# Fitting a nanobody to a helix-turn-helix protein

A helical surface mixing nonpolar and charged side chains poses a chemical problem: a binder must cover the first without leaving the second buried and unpaired. Here that surface belongs to a helix-turn-helix DNA binding domain protein from unclassified Caudoviricetes, and the binder is a nanobody. Every structure and binding effect below is a computational prediction, not a measurement.

Target: MSTAPELSYDEIAALVGVSADTIRTYQKRAVANRRAGAPRPTDLPEPRRRVGQSPLWDGDEISEWIKARENRALAAREASA

Starting nanobody: QVQLVESGGGLVQAGGSLRLSCAASGFTSGFHWNHWYRQAPGKEREWVAAISGILGRTHYADSVKGRFTISRDNAKNTVYLQMNSLKPEDTAVYYCNVLIYDIDDDYYDYWGQGTQVTVSA

Modelled complex:
Amino acid sequence: MSTAPELSYDEIAALVGVSADTIRTYQKRAVANRRAGAPRPTDLPEPRRRVGQSPLWDGDEISEWIKARENRALAAREASA
Amino acid sequence: QVQLVESGGGLVQAGGSLRLSCAASGFTSGFHWNHWYRQAPGKEREWVAAISGILGRTHYADSVKGRFTISRDNAKNTVYLQMNSLKPEDTAVYYCNVLIYDIDDDYYDYWGQGTQVTVSA
Repeated sequence: MSTAPELSYDEIAALVGVSADTIRTYQKRAVANRRAGAPRPTDLPEPRRRVGQSPLWDGDEISEWIKARENRALAAREASA
Repeated sequence: QVQLVESGGGLVQAGGSLRLSCAASGFTSGFHWNHWYRQAPGKEREWVAAISGILGRTHYADSVKGRFTISRDNAKNTVYLQMNSLKPEDTAVYYCNVLIYDIDDDYYDYWGQGTQVTVSA
């Protein structure tokens, strides 16, 4: 079980350096992909839980998400070389 | 508008050291990689080093591993290349690059104008 802190939209946004609305867009796309049966490795993971309507994510899962997105950019660079 | 400016190049004797800087402006963070490339006269541009924008993961070409270190200072929006144990073979124009990928997985390259490094025997 992860001992990482739980992260809000604003905290994820701060880690990545984007707006919270951008993180909400990542979430909407991840939810849609899962509902369509087509999840992607680069999709924002499911929140661990909610406090009211405010989702909270596992910090380790967010770290893996960031890594997956960085790895995709690295693969694109290698393909264009 | 994104602008990259390299500095720190110059003439140095073999075995010496230089630190290159790449100052960025107009650049927002988010998912990106910073790179250094180099091009020697009569040769194709070659990749030297990379650092990821969020996690700071580093990668190096075999020819420079153990001698060069890429790093970043987020407060200054500046990427560095510390070059130690320089060899005449390191003589080249060094270019910084940022590869930005957006939410739609579209990629954008931005390049500096380059800084000359000359290593004398």

Numbering is sequential along each chain. Each variant changes the running best, initially the starting nanobody.

## S52D

In CDR2, S52 hydrogen-bonds to target E70. Does S52D gain or lose predicted affinity?

Result: It loses heavily, and no reliable binding pose emerges. Aspartate is larger, cannot donate serine's hydrogen bond and probably repels the glutamate.

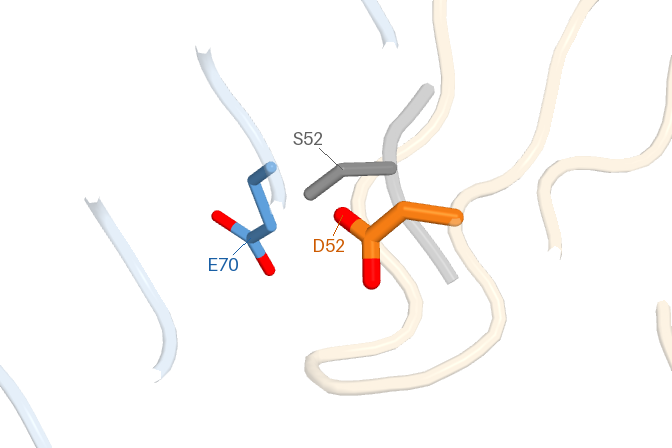
S52D near target E70, with the old side chain gray, the new orange and target residues blue. Only one of the repeated predictions is pictured each time, with dashes for its possible hydrogen bonds; the discussion ignores those that don't recur across predictions.

## G30A + F31L + I54V

In CDR1, G30 hydrogen-bonds to target V16, backbone to backbone, and F31 lies against target V16, Y26, W65, I66 and R69. CDR2's I54 meets target V16, I66 and E70. How does this variant compare with the running best?

Result: It is predicted to bind worse. V54 keeps its contacts, but A30 only grazes target G17 and L31 has no lasting partner. CDR1 is the likely cause, though no change is isolated.

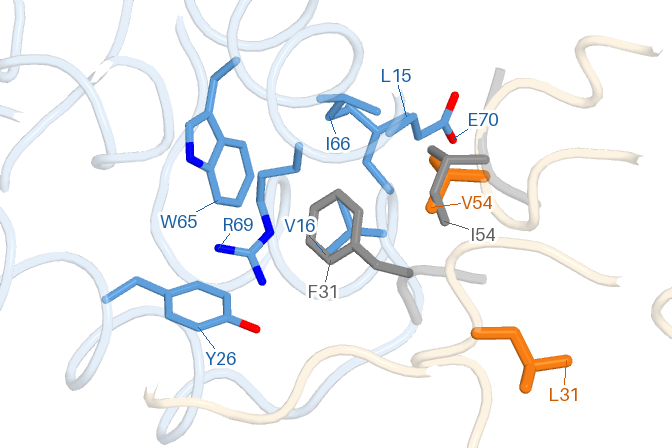
F31L and I54V near target V16, Y26, W65 and I66.

## Y101F

CDR3's Y101 rests on target R69 and A73. Would Y101F leave binding unaffected?

Result: Essentially yes, in the model. F101 meets target R72 and A73, so the hydroxyl seems dispensable.

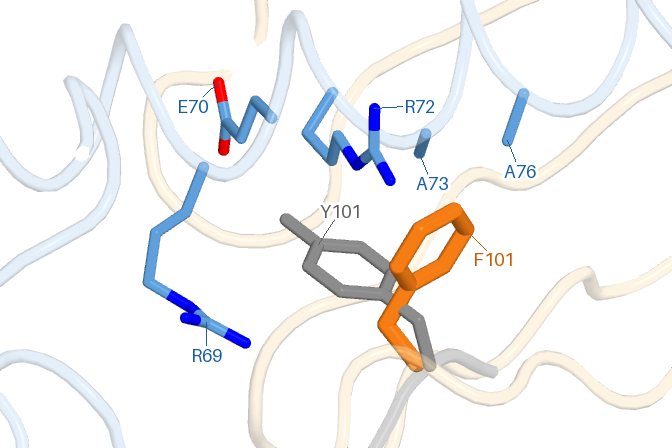
Y101F near target R69, R72 and A73.

## D105R

CDR3's D105 forms a salt bridge with target R69. Is D105R an upgrade?

Result: No, a large predicted downgrade, with no dependable pose. Reversing the charge probably turns attraction into repulsion.

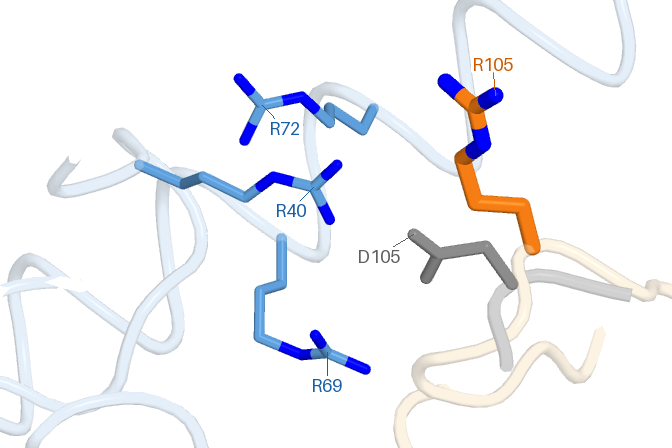
D105R near target R40, R69 and R72.

## G53R

CDR2's G53 only brushes target E70. Does G53R gain or lose affinity?

Result: It gains predicted affinity and becomes the running best. R53 merely skims target G17 and E70. Elsewhere, L99 reaches target A76, and Y101 and Y107 hydrogen-bond to target R69 and R72 respectively, while G30 loses its backbone bond. Replacing flexible glycine may settle the loop.

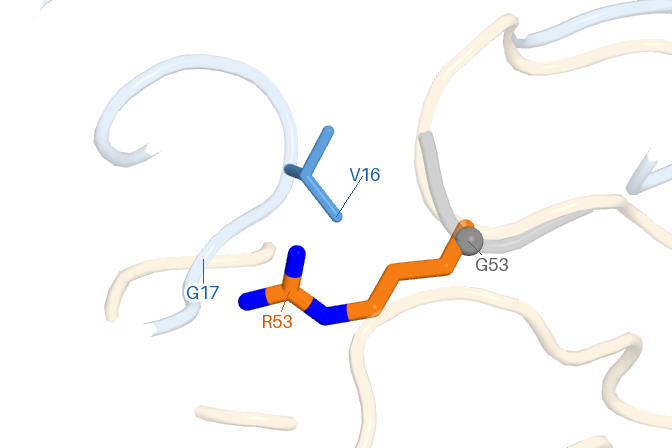
G53R near target V16 and G17.

## D105R with R53 present

D105 now pairs with target R40 and R69. Following D105R, how does binding compare?

Result: It is predicted to be worse. R105 finds no stable partner, and F31, Y101 and I103 lose contacts too, again consistent with charge repulsion.

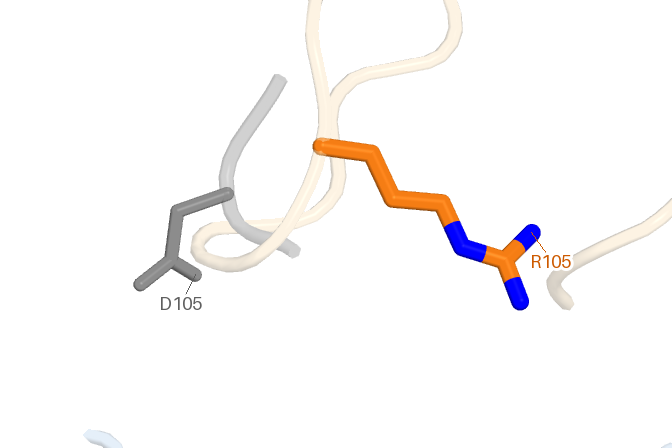
D105R, with the old binder overlaid on the new pose and no target residue close enough to draw.

## F31Y

F31 sits among target V16, Y26, W65, I66 and R69. Would adding a hydroxyl leave binding unaffected?

Result: No, predicted binding drops sharply. Y31 holds no consistent contact, and CDR3 loses several, although framework Y37 gains a hydrogen bond to target R77. The largely nonpolar pocket probably fits phenylalanine too closely to accept more.

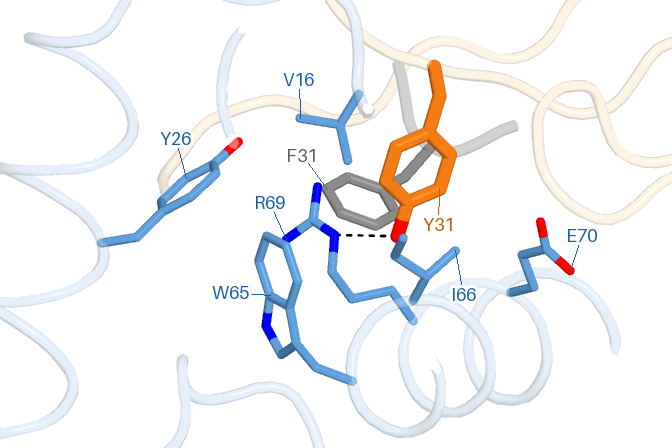
F31Y near target V16, Y26, W65, I66 and R69.

## L99F

CDR3's L99 leans on target A76 and R77. Is L99F an upgrade?

Result: Yes, a predicted upgrade, and it is carried forward. F99 also covers target A73, and Y37 hydrogen-bonds to target R77, though the bonds Y101 and Y107 gained earlier disappear. The broader ring probably covers the helix's small alanines better.

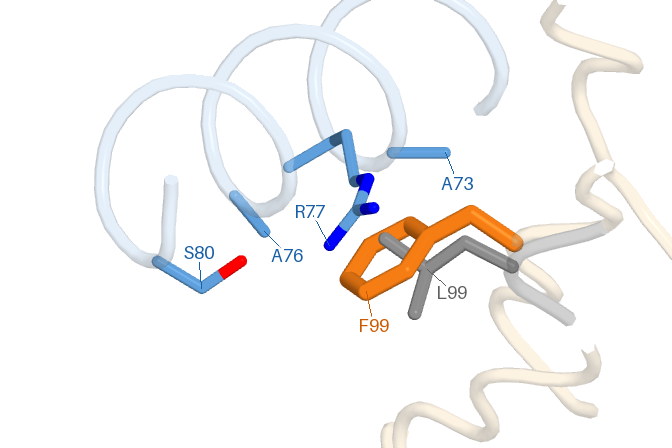
L99F near target A73, A76 and R77.

## L55D

CDR2's L55 lies against target I66, K67 and E70, and its backbone hydrogen-bonds to E70. Does L55D gain or lose affinity?

Result: The predicted loss is large, with no convincing pose. Aspartate likely sacrifices nonpolar packing while bringing negative charge beside the glutamate.

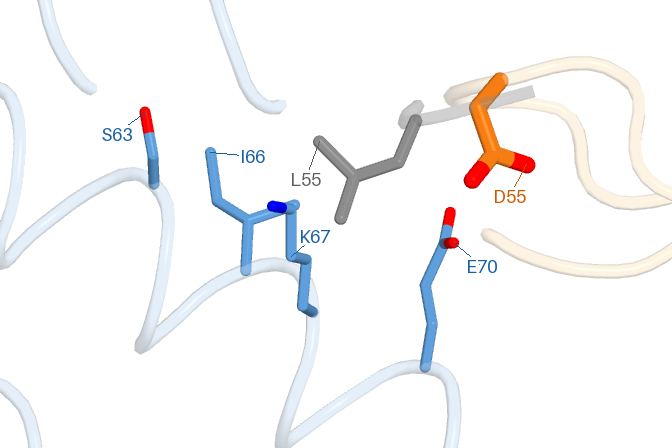
L55D near target I66, K67 and E70.

## S29G

CDR1's S29 now just grazes target G17 and V18. How does S29G compare with the running best?

Result: Modelled binding is comparable, and the change is not kept. G29 skims target V16 and G17, and G30 regains its backbone bond without evident benefit.

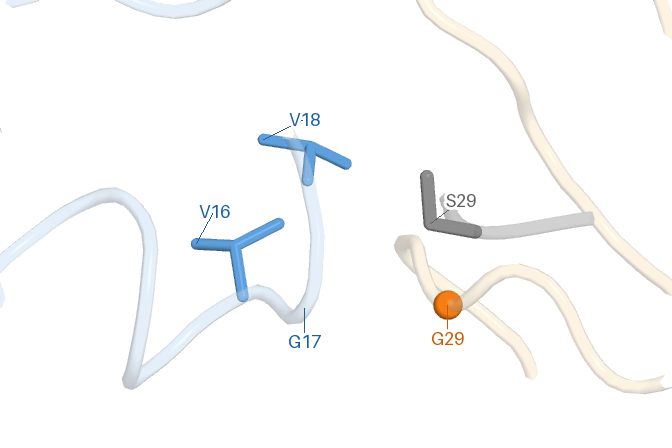
S29G near target V16, G17 and V18.

## S29G + N34T + Y101L

S29 brushes target G17 and V18, CDR1's N34 has no regular partner, and Y101 meets target R69, R72 and A73. Would these changes leave binding unaffected?

Result: Yes, essentially, by prediction, and they are set aside. L101 covers target R72, A73 and A76, and G30's bond returns, but F99, I103 and Y107 each lose a contact. Gains and losses may cancel.

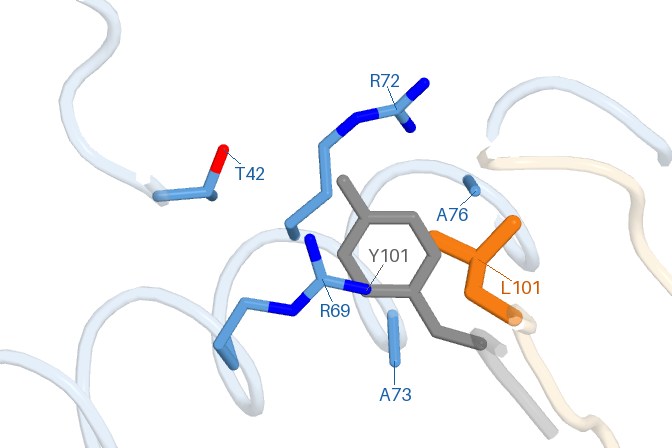
Y101L near target R69, R72, A73 and A76.

## Y107I

CDR3's Y107 hydrogen-bonds to target R72 and rests on target A76. Is Y107I an upgrade?

Result: No, a predicted downgrade. I107 hardly reaches A76, probably lacking the ring's span, and Y101 takes up a bond to R72 without making good the loss.

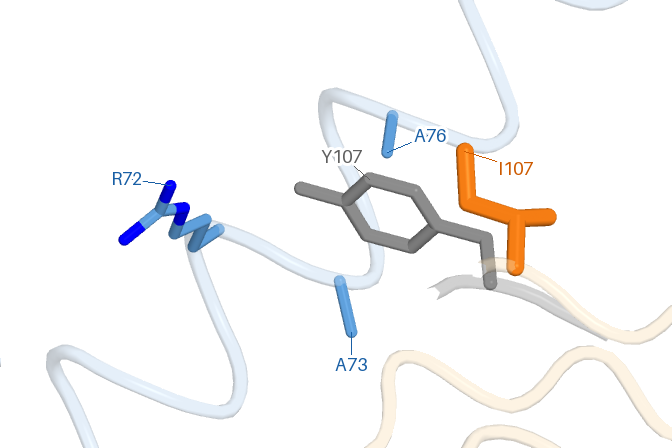
Y107I near target R72, A73 and A76.

## S52N

S52 hydrogen-bonds to target E70 and sits against it. Does S52N gain or lose affinity?

Result: Predicted affinity falls steeply, leaving no trustworthy pose. Since neutral asparagine fares like aspartate, size and geometry probably matter here, beyond charge.

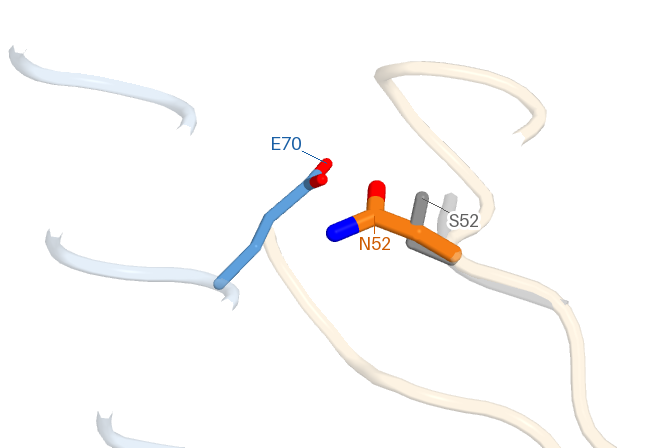
S52N, overlaid on the earlier design's pose, near target E70.

## R53N

R53 makes only glancing contact with target E70. Following R53N, how does binding compare?

Result: It is comparable in the model, so R53 stays. N53 touches E70 just as lightly, suggesting that the earlier gain did not depend on positive charge.

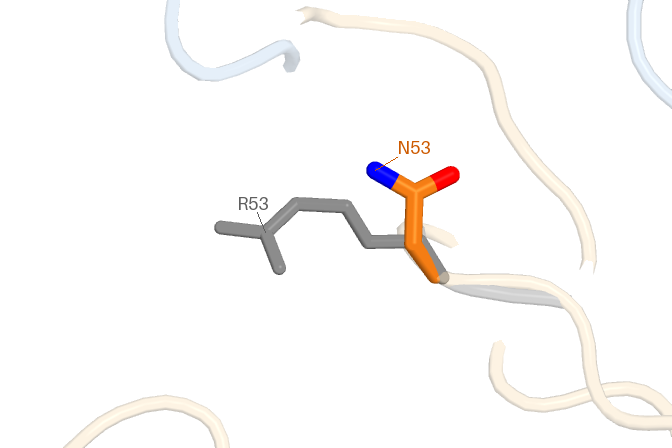
R53N, with no target residue close enough to draw.

## F99Y + I103K + D109E

In CDR3, F99 covers target A73, A76 and R77. I103 meets target T22, T25 and Y26, with a backbone bond to target R29, and D109 pairs with target R77. Would these changes leave binding unaffected?

Result: No, predicted binding drops. Y99 leaves both alanines, K103 leaves T25 and E109 loses the salt bridge. Any of these could be responsible.

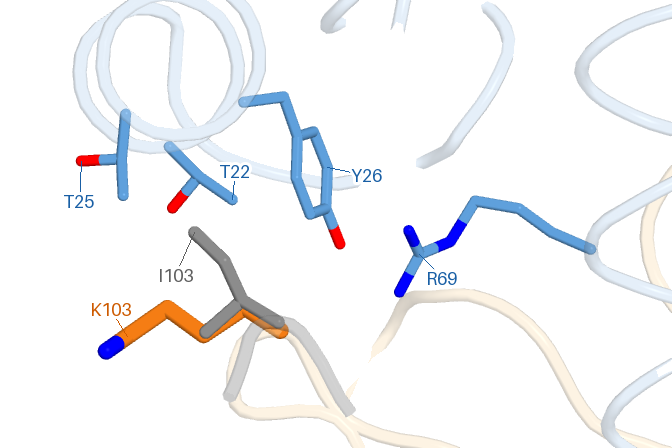
I103K near target T22, T25 and Y26.

## S29G + H32S + Y101L

S29 skims target G17 and V18, CDR1's H32 has no lasting partner, and Y101 rests on target R69, R72 and A73. Is this combination an upgrade?

Result: Yes, a predicted upgrade, and all three changes are kept. L101 covers target R72, A73 and A76, and G30's bond returns. D105 adds a salt bridge to target R72, and I103 trades target T22 for packing against target R29, while D102 loses its backbone bond to target R69. The similar variant with N34T was neutral, hinting that H32S helps, perhaps through loop shape since S32 has no regular partner either. It is never tested alone, however.

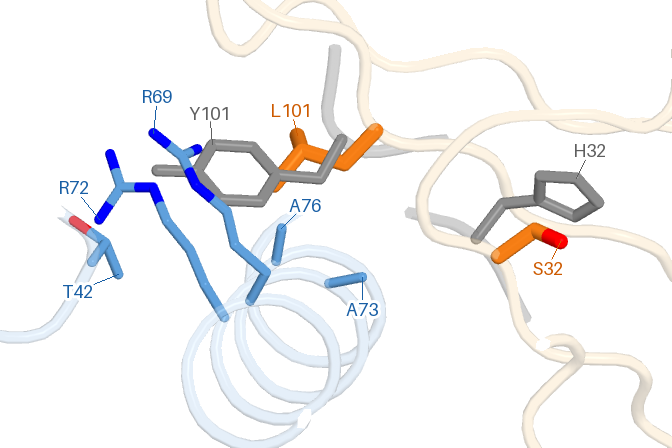
Y101L and H32S, shown with target R69, R72, A73 and A76.

## L101P

L101 lies across target R72, A73 and A76. Does L101P gain or lose affinity?

Result: Neither; predicted affinity is about unchanged, and L101 stays. P101 keeps only A73, but new contacts, H59 with target L74 and Y107 with A73, may compensate.

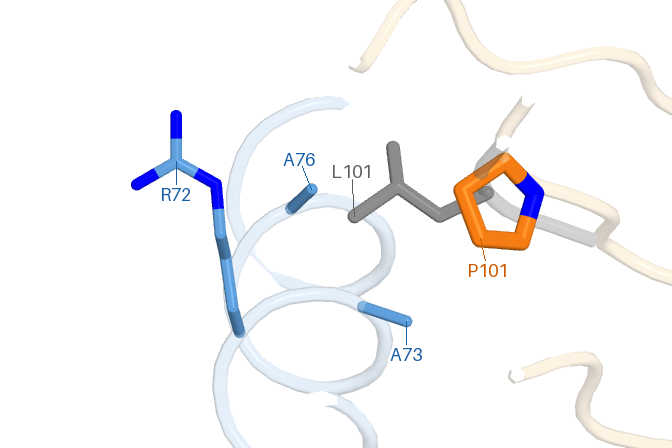
L101P near target R72, A73 and A76.

## N97W

CDR3's N97 hydrogen-bonds to target R77. How does N97W compare with the running best?

Result: It is predicted to bind worse. W97 lies against R77, which loses its packing with Y37 and its salt bridge with D109. The bulky ring probably disrupts this polar network.

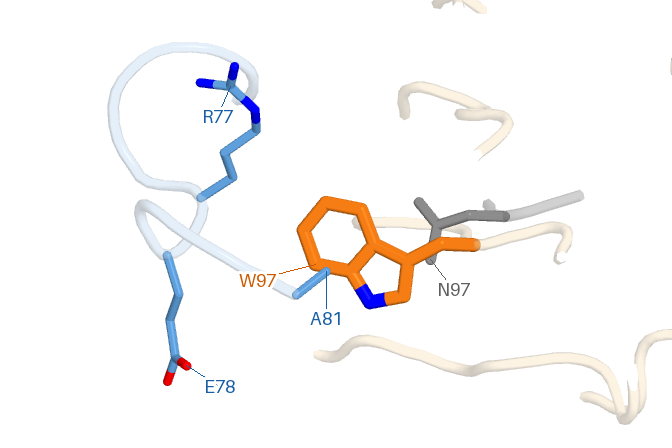
N97W near target R77, E78 and A81.

## What this target wants

The best design carries S29G + H32S + G53R + L99F + Y101L. It has a confidently modelled interface and is predicted to bind far better than the starting nanobody.

Final nanobody: QVQLVESGGGLVQAGGSLRLSCAASGFTGGFSWNHWYRQAPGKEREWVAAISRILGRTHYADSVKGRFTISRDNAKNTVYLQMNSLKPEDTAVYYCNVFILDIDDDYYDYWGQGTQVTVSA

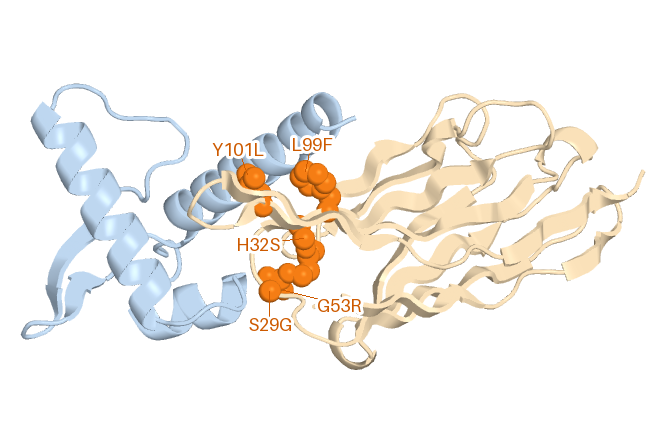
The final complex, with the target pale blue, the binder pale orange and side chains that differ from the start as orange spheres.

The predictions favor phenylalanine at binder position 31, in the pocket around target V16, Y26, W65 and I66. Around target E70, they favor a small hydroxyl at 52 and a nonpolar side chain at 55, supported by binder W33, I54 and R57. Along the target's A73 and A76, phenylalanine at 99 and tyrosine at 107 fare best. The target's arginines are met by acidic or polar partners: binder D104 for R29, D105 for R69 and R72, and Y37, N97 and D109 for R77.

Binder positions 29 and 101 are tolerant, and 53 takes arginine or asparagine. The predictions argue against enlarging S52, adding a hydroxyl to F31, and placing an acid at 55, a positive charge at 105 or a bulky ring at 97.